# Nanobody mutations against a Glossina attacin domain protein

The target is the Attacin C-terminal domain-containing protein from Glossina: MFRDGHGLSLQHSKTDNFGSSLTSSAHANLFNDKTHKLDANAFHSRTHLDNGFKFDRVGGGLGYDHVNGHGASLTASRIPQLDMNTLGLTGKANLWSSPSRATTLDLTGGVSKHFGGPFDGQTNKQIGLGLNSRF

The starting nanobody, numbered sequentially rather than by an antibody scheme: EVQLVESGGGTVQPGGSLRLSCEVSGTTSPEQILGWDRQAPGKQRELVATIFFNGKTEYADSVKGRFAISRDKDKNTVYLEMNNLKPEDTAVYYCDVVEFFPRTLSISLSWGQGTQVTVSS

Predicted structure:
């Protein structure tokens, strides 16, 4: 049972002229009360590039969802072979929704920072406005 | 568009030396892992040497002590010095680059077209 409570997954992918990855992940719902939802996740990915380079990515995070379409997430990940660590924080605010919620206008933003490795101290920021519609 | 152009291949006698070069252009990431692979006729492609963004190098067991990888960051060029060459080193040698993109957390792999190295008496 993956979406409604706790779950585990195992995914394998292969892309020609790039490599393959095997990802294990776990998901848990920590809190859900009709208005607020808090979830946790964790993952491990092992990648074998076609040139022979192999690396792992381990990480996880917390996700918050509000019934009105707002949200936030906190993520962390590490590639041990490169001593690369990343922390990230994102947010979403639903500014408007159609009556059926088939169309939404959302404001998104985020910040991430790298620690250790080749990108130590590098900070990335983004802000976006999205109009999404489904038929 | 990433482009890698190998040069320096040729024919040498056993025990001889060659220096391969690979000019790398079109990269957009400041941090790359560069390497050399080879493929002999009828054999699978084999990783030969790797140089990491921090200067660490790694080699296949079959070439340790005979081959040396290096990089000139000013010329964006990677080299493979091959010494004490043996007939089993005969292969097409390819250079490759792995780019890391910290904003998107994505990775790309690109290859050169290869240069022939032949070791024969």
């Amino acid at each position: 049972m993956f979406r409604d409570g706790h779950g585990l997954s195992l995914q394998h992918s292969k892309t020609d002229n790039f490599g393959s990855s095997l990802t294990s992940s776990a998901h848990a719902n920590l809190f859900n009360d009709k208005t607020h939802k808090l979830d946790a996740n964790a993952f491990h990915s092992r990648t074998h590039l076609d040139n022979g380079f192999k690396f792992d990515r381990v990480g996880g995070g917390l996700g918050y969802d509000h019934v009105n379409g707002h949200g936030a997430s906190l993520t962390a990940s590490r590639i041990p072979q490169l001593d690369m660590n990343t922390l990230g924080l994102t947010g979403k605010a639903n500014l408007w929704s159609s009556p059926s919620r088939a169309t939404t206008l959302d404001l998104t933003g985020g910040v991430s920072k790298h620690f250790g490795g080749p990108f130590d101290g590098q900070t990335n920021k983004q802000i976006g406005l999205g109009l999404n519609s489904r038929f | 568009e990433v482009q890698l152009v190998e040069s320096g291949g040729g024919t040498v006698q056993p025990g001889g030396s060659l220096r391969l070069s690979c000019e790398v252009s079109g990269t957009t990431s400041p941090e790359q892992i560069l390497g050399w692979d080879r493929q002999a006729p009828g054999k699978q492609r084999e990783l030969v040497a790797t140089i990491f963004f921090n200067g660490k190098t790694e080699y296949a067991d079959s070439v340790k002590g005979r081959f040396a990888i290096s990089r000139d960051k000013d010329k964006n060029t990677v080299y493979l010095e091959m010494n004490n060459l043996k007939p089993e080193d005969t292969a097409v040698y390819y250079c490759d680059v792995v780019e890391f993109f910290p904003r998107t957390l994505s990775i790309s792999l690109s290859w050169g077209q290869g240069t022939q190295v032949t070791v024969s008496s």

All structures and binding outcomes here are predictions, with no experimental measurements behind them.

## P to Y at position 30

Is P to Y at position 30 likely to strengthen binding? No, it probably weakens it. In the binder's CDR1 loop, P30 rests against target F119, whereas Y30 only grazes target F119 and Q122. The compact proline ring seems to fit this aromatic surface better, and the starting design remains the current lead.

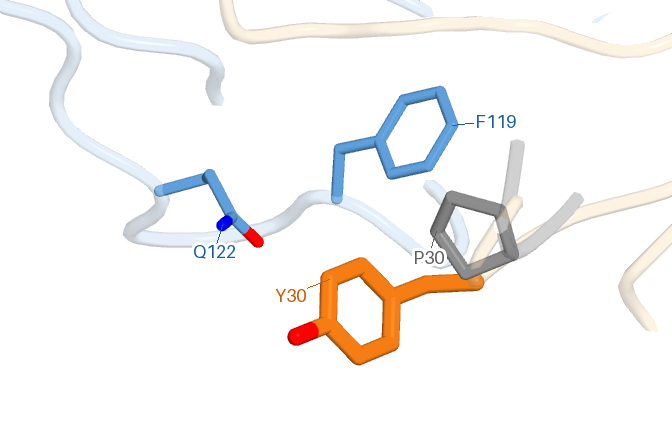
P to Y at position 30, with the old side chain gray, the new one orange and target F119 and Q122 blue. These views use one predicted model apiece and draw its polar contacts as dashes; the text follows the consensus of the predictions, so the two can differ.

## I to V at position 107

Is the variant with I to V at position 107 a weaker or stronger partner for the target? Stronger, by prediction, so it becomes the current lead. Either residue in this CDR3 position touches target F18 and F55, but binder F100 now also reaches target F53, F55 and I79. The smaller valine may let the loop settle closer.

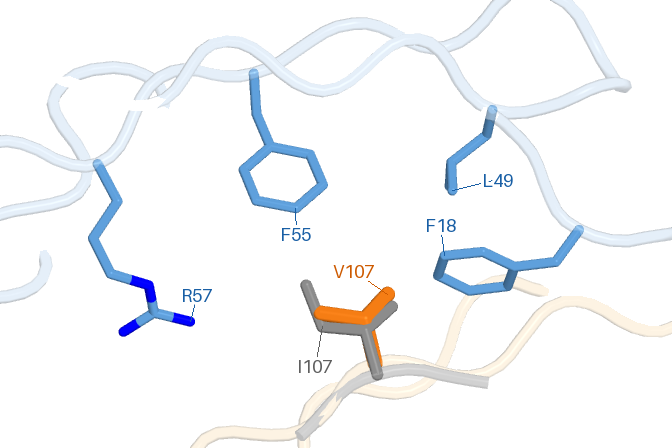
I to V at position 107, beside target F18, L49, F55 and R57.

## E to A at position 31

Would E to A at position 31 hurt how this binder sticks to the target? No, it is expected to help, and the mutation is kept. Like glutamate, alanine in CDR1 meets target P118 and F119, while binder L105 gains target M84, H114 and F119. A small, uncharged group plausibly suits this nonpolar target loop.

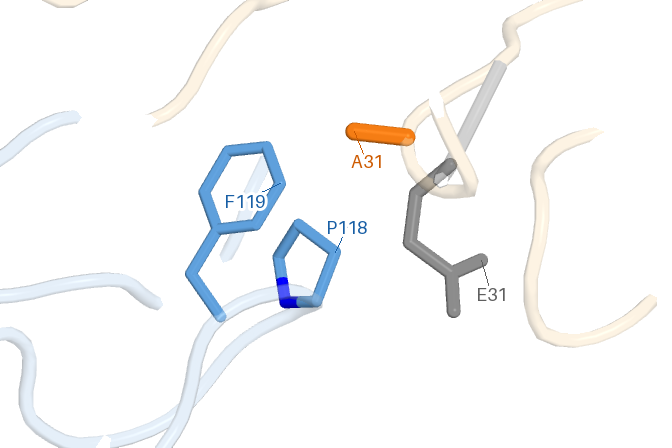
E to A at position 31, beside target P118 and F119.

## V to I at position 107

How does V to I at position 107 compare with the current lead? It probably underperforms, so valine stays. Restored isoleucine still touches target F18 and F55, but binder F100 loses target F53, again suggesting that the extra carbon disturbs neighboring packing.

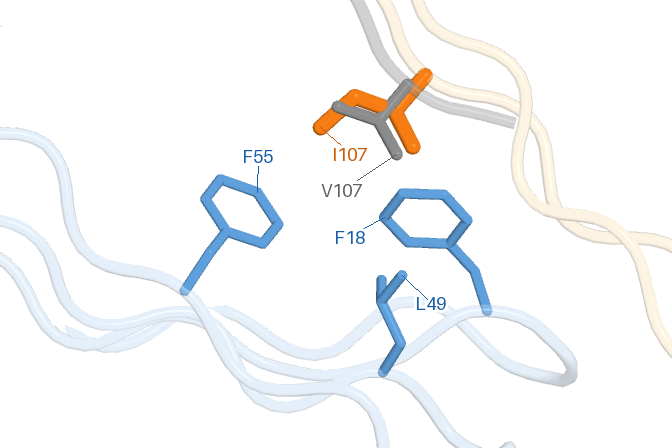
V to I at position 107, beside target F18, L49 and F55.

## L to F at position 109

Does L to F at position 109 improve or worsen binding? It is predicted to worsen it greatly. This CDR3 residue keeps target F18 and N51 and trades D50 for L49. Despite new contacts elsewhere, binder F100 loses target F53, and binder L105 loses target M84 and H114. The bulkier ring may displace the loop, and leucine is retained.

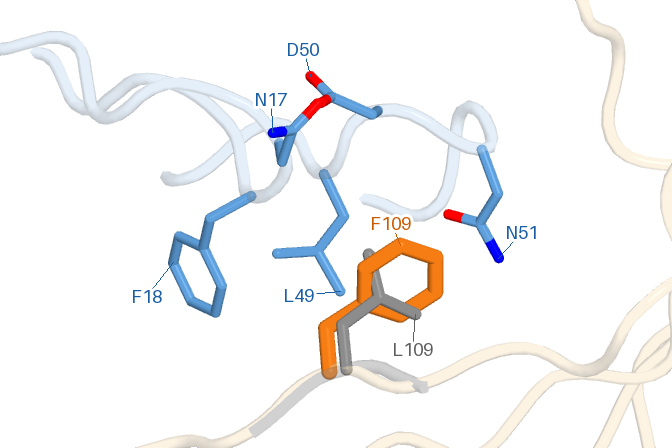
L to F at position 109, beside target N17, F18, L49, D50 and N51.

## F to E at position 100

Would the variant with F to E at position 100 bind less well than the current lead? Yes, far less well in the prediction, and it is dropped. In CDR3, F100 lies among target F53, F55, I79, L82 and F119. With glutamate, the binder cannot be placed reliably, so its contacts are unknown. Burying a charge in this oily cluster is presumably costly.

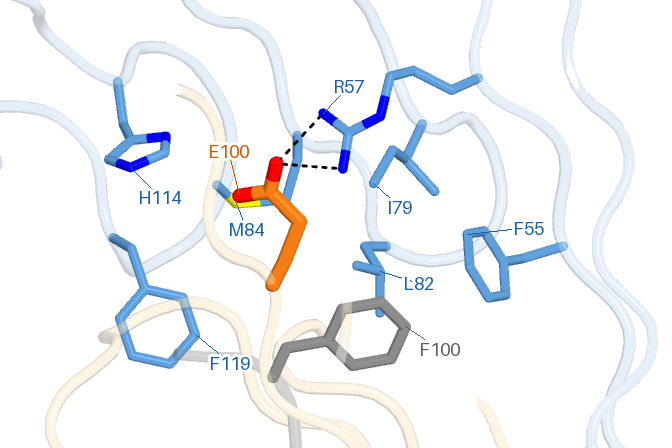
F to E at position 100, with target residues including F55, I79, L82 and F119.

## A to H at position 31

Is A to H at position 31 likely to strengthen binding? No, it is predicted to weaken it, so alanine stays. Histidine preserves the contacts with target P118 and F119. Binder L105 gains a backbone hydrogen bond to target R57 but loses M84, H114 and F119, the contacts that came with alanine. A small residue here may leave room for that packing.

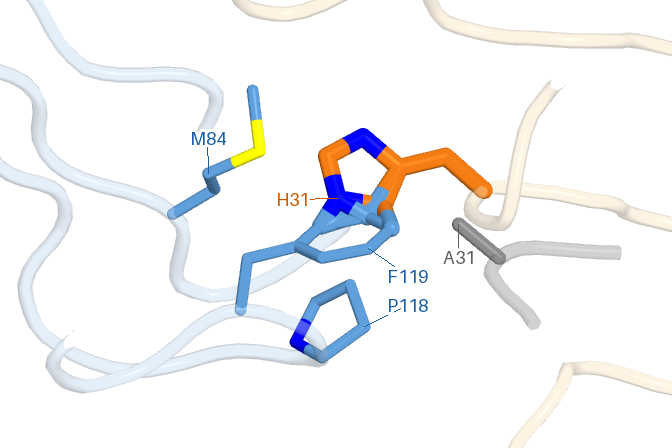
A to H at position 31, beside target M84, P118 and F119.

## I to F at position 33

Does I to F at position 33 make a weaker or stronger partner? Apparently neither, as modelled, and the current lead stands. In CDR1, I33 touches target F53, and phenylalanine extends to target Q81 and L82 as well. The contacts do not explain why this wider reach brings no benefit.

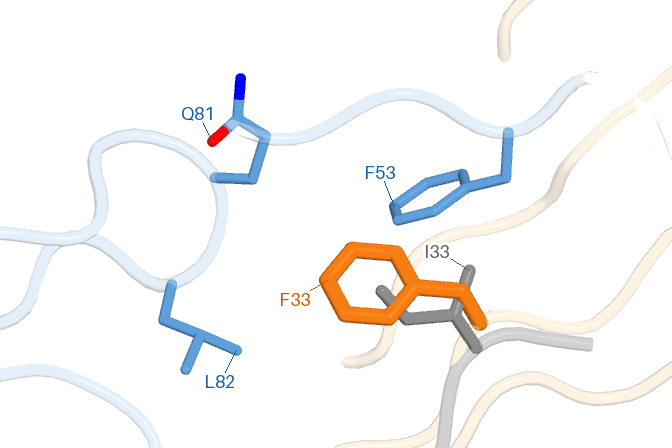
I to F at position 33, beside target F53, Q81 and L82.

## I to W at position 33

Would I to W at position 33 hurt binding? Yes, it's predicted to hurt badly, so isoleucine stays. Tryptophan keeps target F53 and adds L82, but binder F100 loses target F53, and binder L105 loses target M84 and F119. The site seems to have room for phenylalanine, while the larger indole may crowd CDR3.

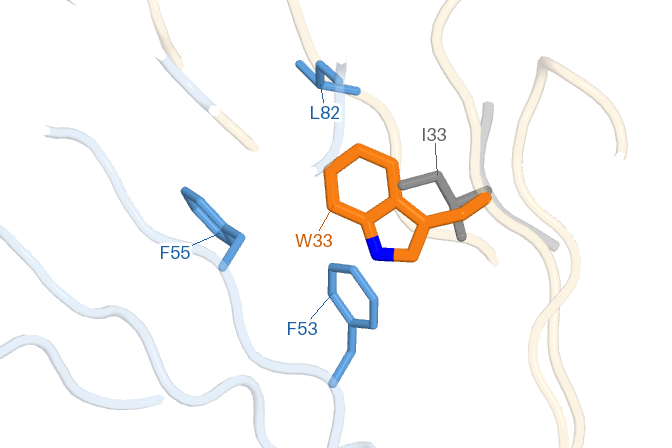
I to W at position 33, beside target F53, F55 and L82.

## S to A at position 108

How does S to A at position 108 fare against the current lead? It probably matches it, and is not adopted. Both residues in this CDR3 position only brush target F18, so the hydroxyl seems dispensable. Binder L105 loses target F119 without evident cost.

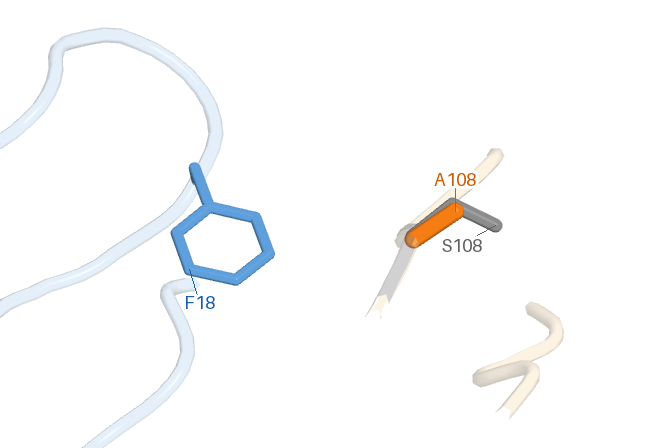
S to A at position 108, beside target F18.

## F to N at position 53

Does F to N at position 53 improve or worsen binding? It worsens predicted binding, so phenylalanine stays. The binder's F53, in CDR2, spans target L82 and P118, whereas asparagine reaches only P118. Binder F100 and L105 also lose contacts. A short polar amide probably cannot bridge the two nonpolar target residues.

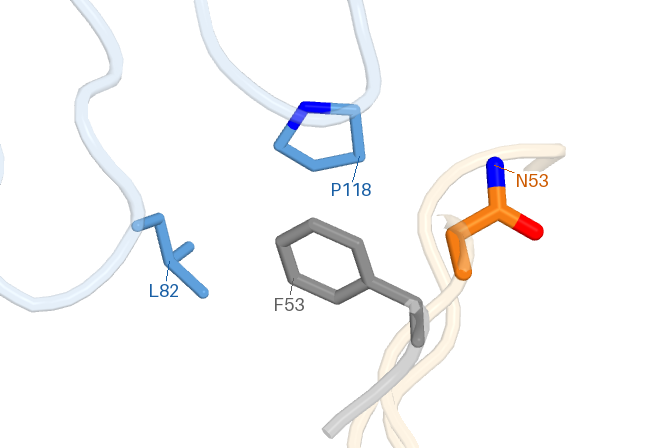
F to N at binder position 53, beside target L82 and P118.

## T to P at position 104

Would the variant with T to P at position 104 bind less well than the current lead? No, it is expected to bind about as well, and threonine stays. In CDR3, T104 only skims target R57, and proline makes no lasting contact. Binder R103 gains a hydrogen bond to the backbone of target T123, while binder L105 swaps target H114 and F119 for R57 and I79. These shifts may cancel out.

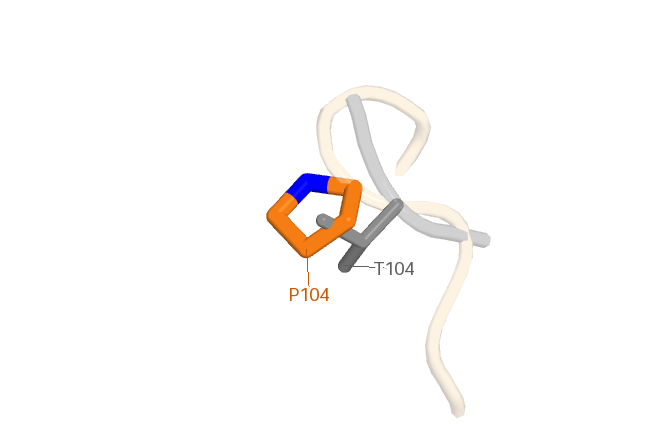
T to P at position 104, with no target residue close enough to be drawn.

## R to P at position 103

Is R to P at position 103 likely to strengthen binding? Yes, the prediction says so, and this variant becomes the current lead. Arginine hardly reaches target N124, whereas proline sits against it. Binder P30 gains target P118, and binder I33 and F52 gain target L82, although binder F100 loses target F53 and binder P102 loses its backbone hydrogen bond to target H114. Proline restricts the backbone and may hold CDR3 in a favorable turn.

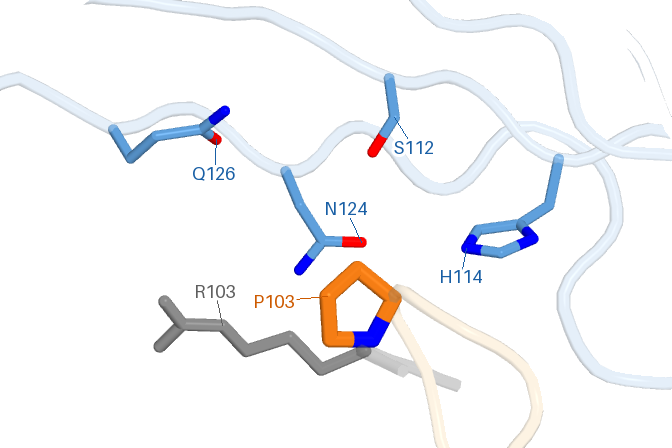
R to P at position 103, beside target S112, H114, N124 and Q126.

## V to D at position 107

Is the variant with V to D at position 107 a weaker or stronger partner? Much weaker, it appears from the modelling, so valine stays. Aspartate keeps target F18 and forms a salt bridge with target R57, but loses F55. Binder T104 and L105 also lose their backbone hydrogen bonds to that arginine. The charge pair apparently cannot repay the lost packing and backbone bonds.

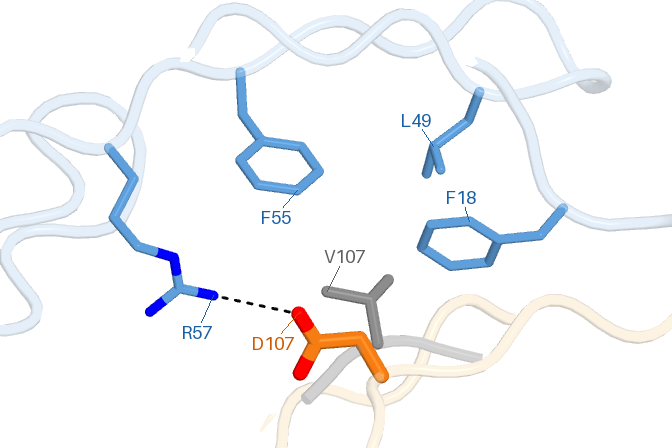
V to D at position 107, beside target F18, L49, F55 and R57.

## P to Y at position 103

Would P to Y at position 103 hurt the binder's hold on the target? Yes, it's predicted to hurt, and proline is retained. Tyrosine still meets target N124, but binder T104 loses its backbone hydrogen bond to target R57, and binder P30 and L105 lose target P118 and I79, respectively. Loop shape may therefore matter more here than contact alone.

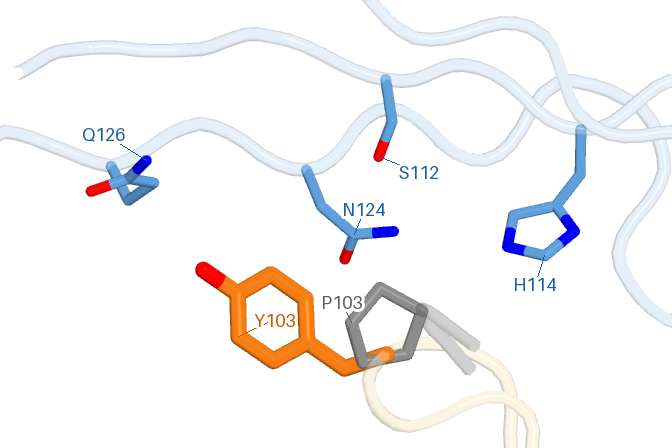
P to Y at position 103, beside target S112, H114, N124 and Q126.

## T to W at position 104

How does T to W at position 104 compare with the current lead? It probably matches it, so threonine stays. Tryptophan keeps the backbone hydrogen bond to target R57 and adds contacts with target T75, T86 and G88. As proline is also neutral here, the side chain seems to matter little.

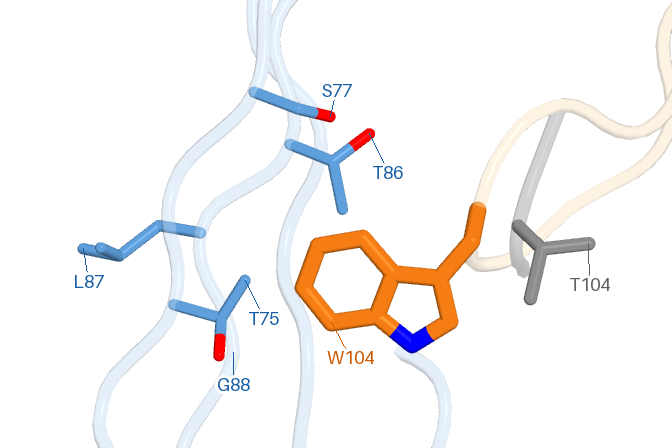
T to W at position 104, with target residues including T75, T86 and G88.

## The final design

The best design overall: EVQLVESGGGTVQPGGSLRLSCEVSGTTSPAQILGWDRQAPGKQRELVATIFFNGKTEYADSVKGRFAISRDKDKNTVYLEMNNLKPEDTAVYYCDVVEFFPPTLSVSLSWGQGTQVTVSS

It carries E to A at position 31, R to P at position 103 and I to V at position 107. It is predicted to bind far better than the starting nanobody, with a confidently modelled interface.

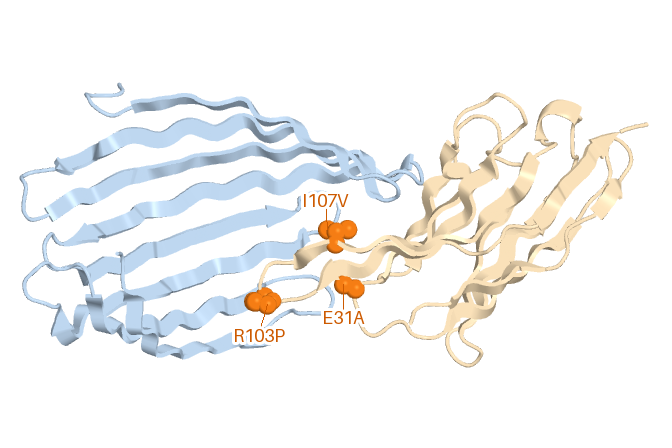
The whole final complex, with the target pale blue, the binder pale orange and side chains that differ from the start as orange spheres.

## What this target wants from a binder

The predictions favor closely fitted nonpolar side chains. Binder F100 and L105 cover the hydrophobic patch around target I79 and M84, and binder F53 links target L82 and P118. Small residues do best at two binder positions: valine at 107, against target F18 and F55, and alanine at 31, against target P118 and F119. Proline is favored at binder positions 30 and 103, leucine at 109, and isoleucine or phenylalanine at 33.

Modelled hydrogen bonds join the CDR3 backbone to target R57 and binder D96 to target N51, though no variant tests D96. Binder positions 104 and 108 tolerate the mutations tried.

The predictions argue against acidic residues at binder positions 100 and 107, tryptophan at 33, phenylalanine at 109 and a small polar residue at 53. Added contacts alone do not promise a gain, especially when they disturb the packing of CDR3.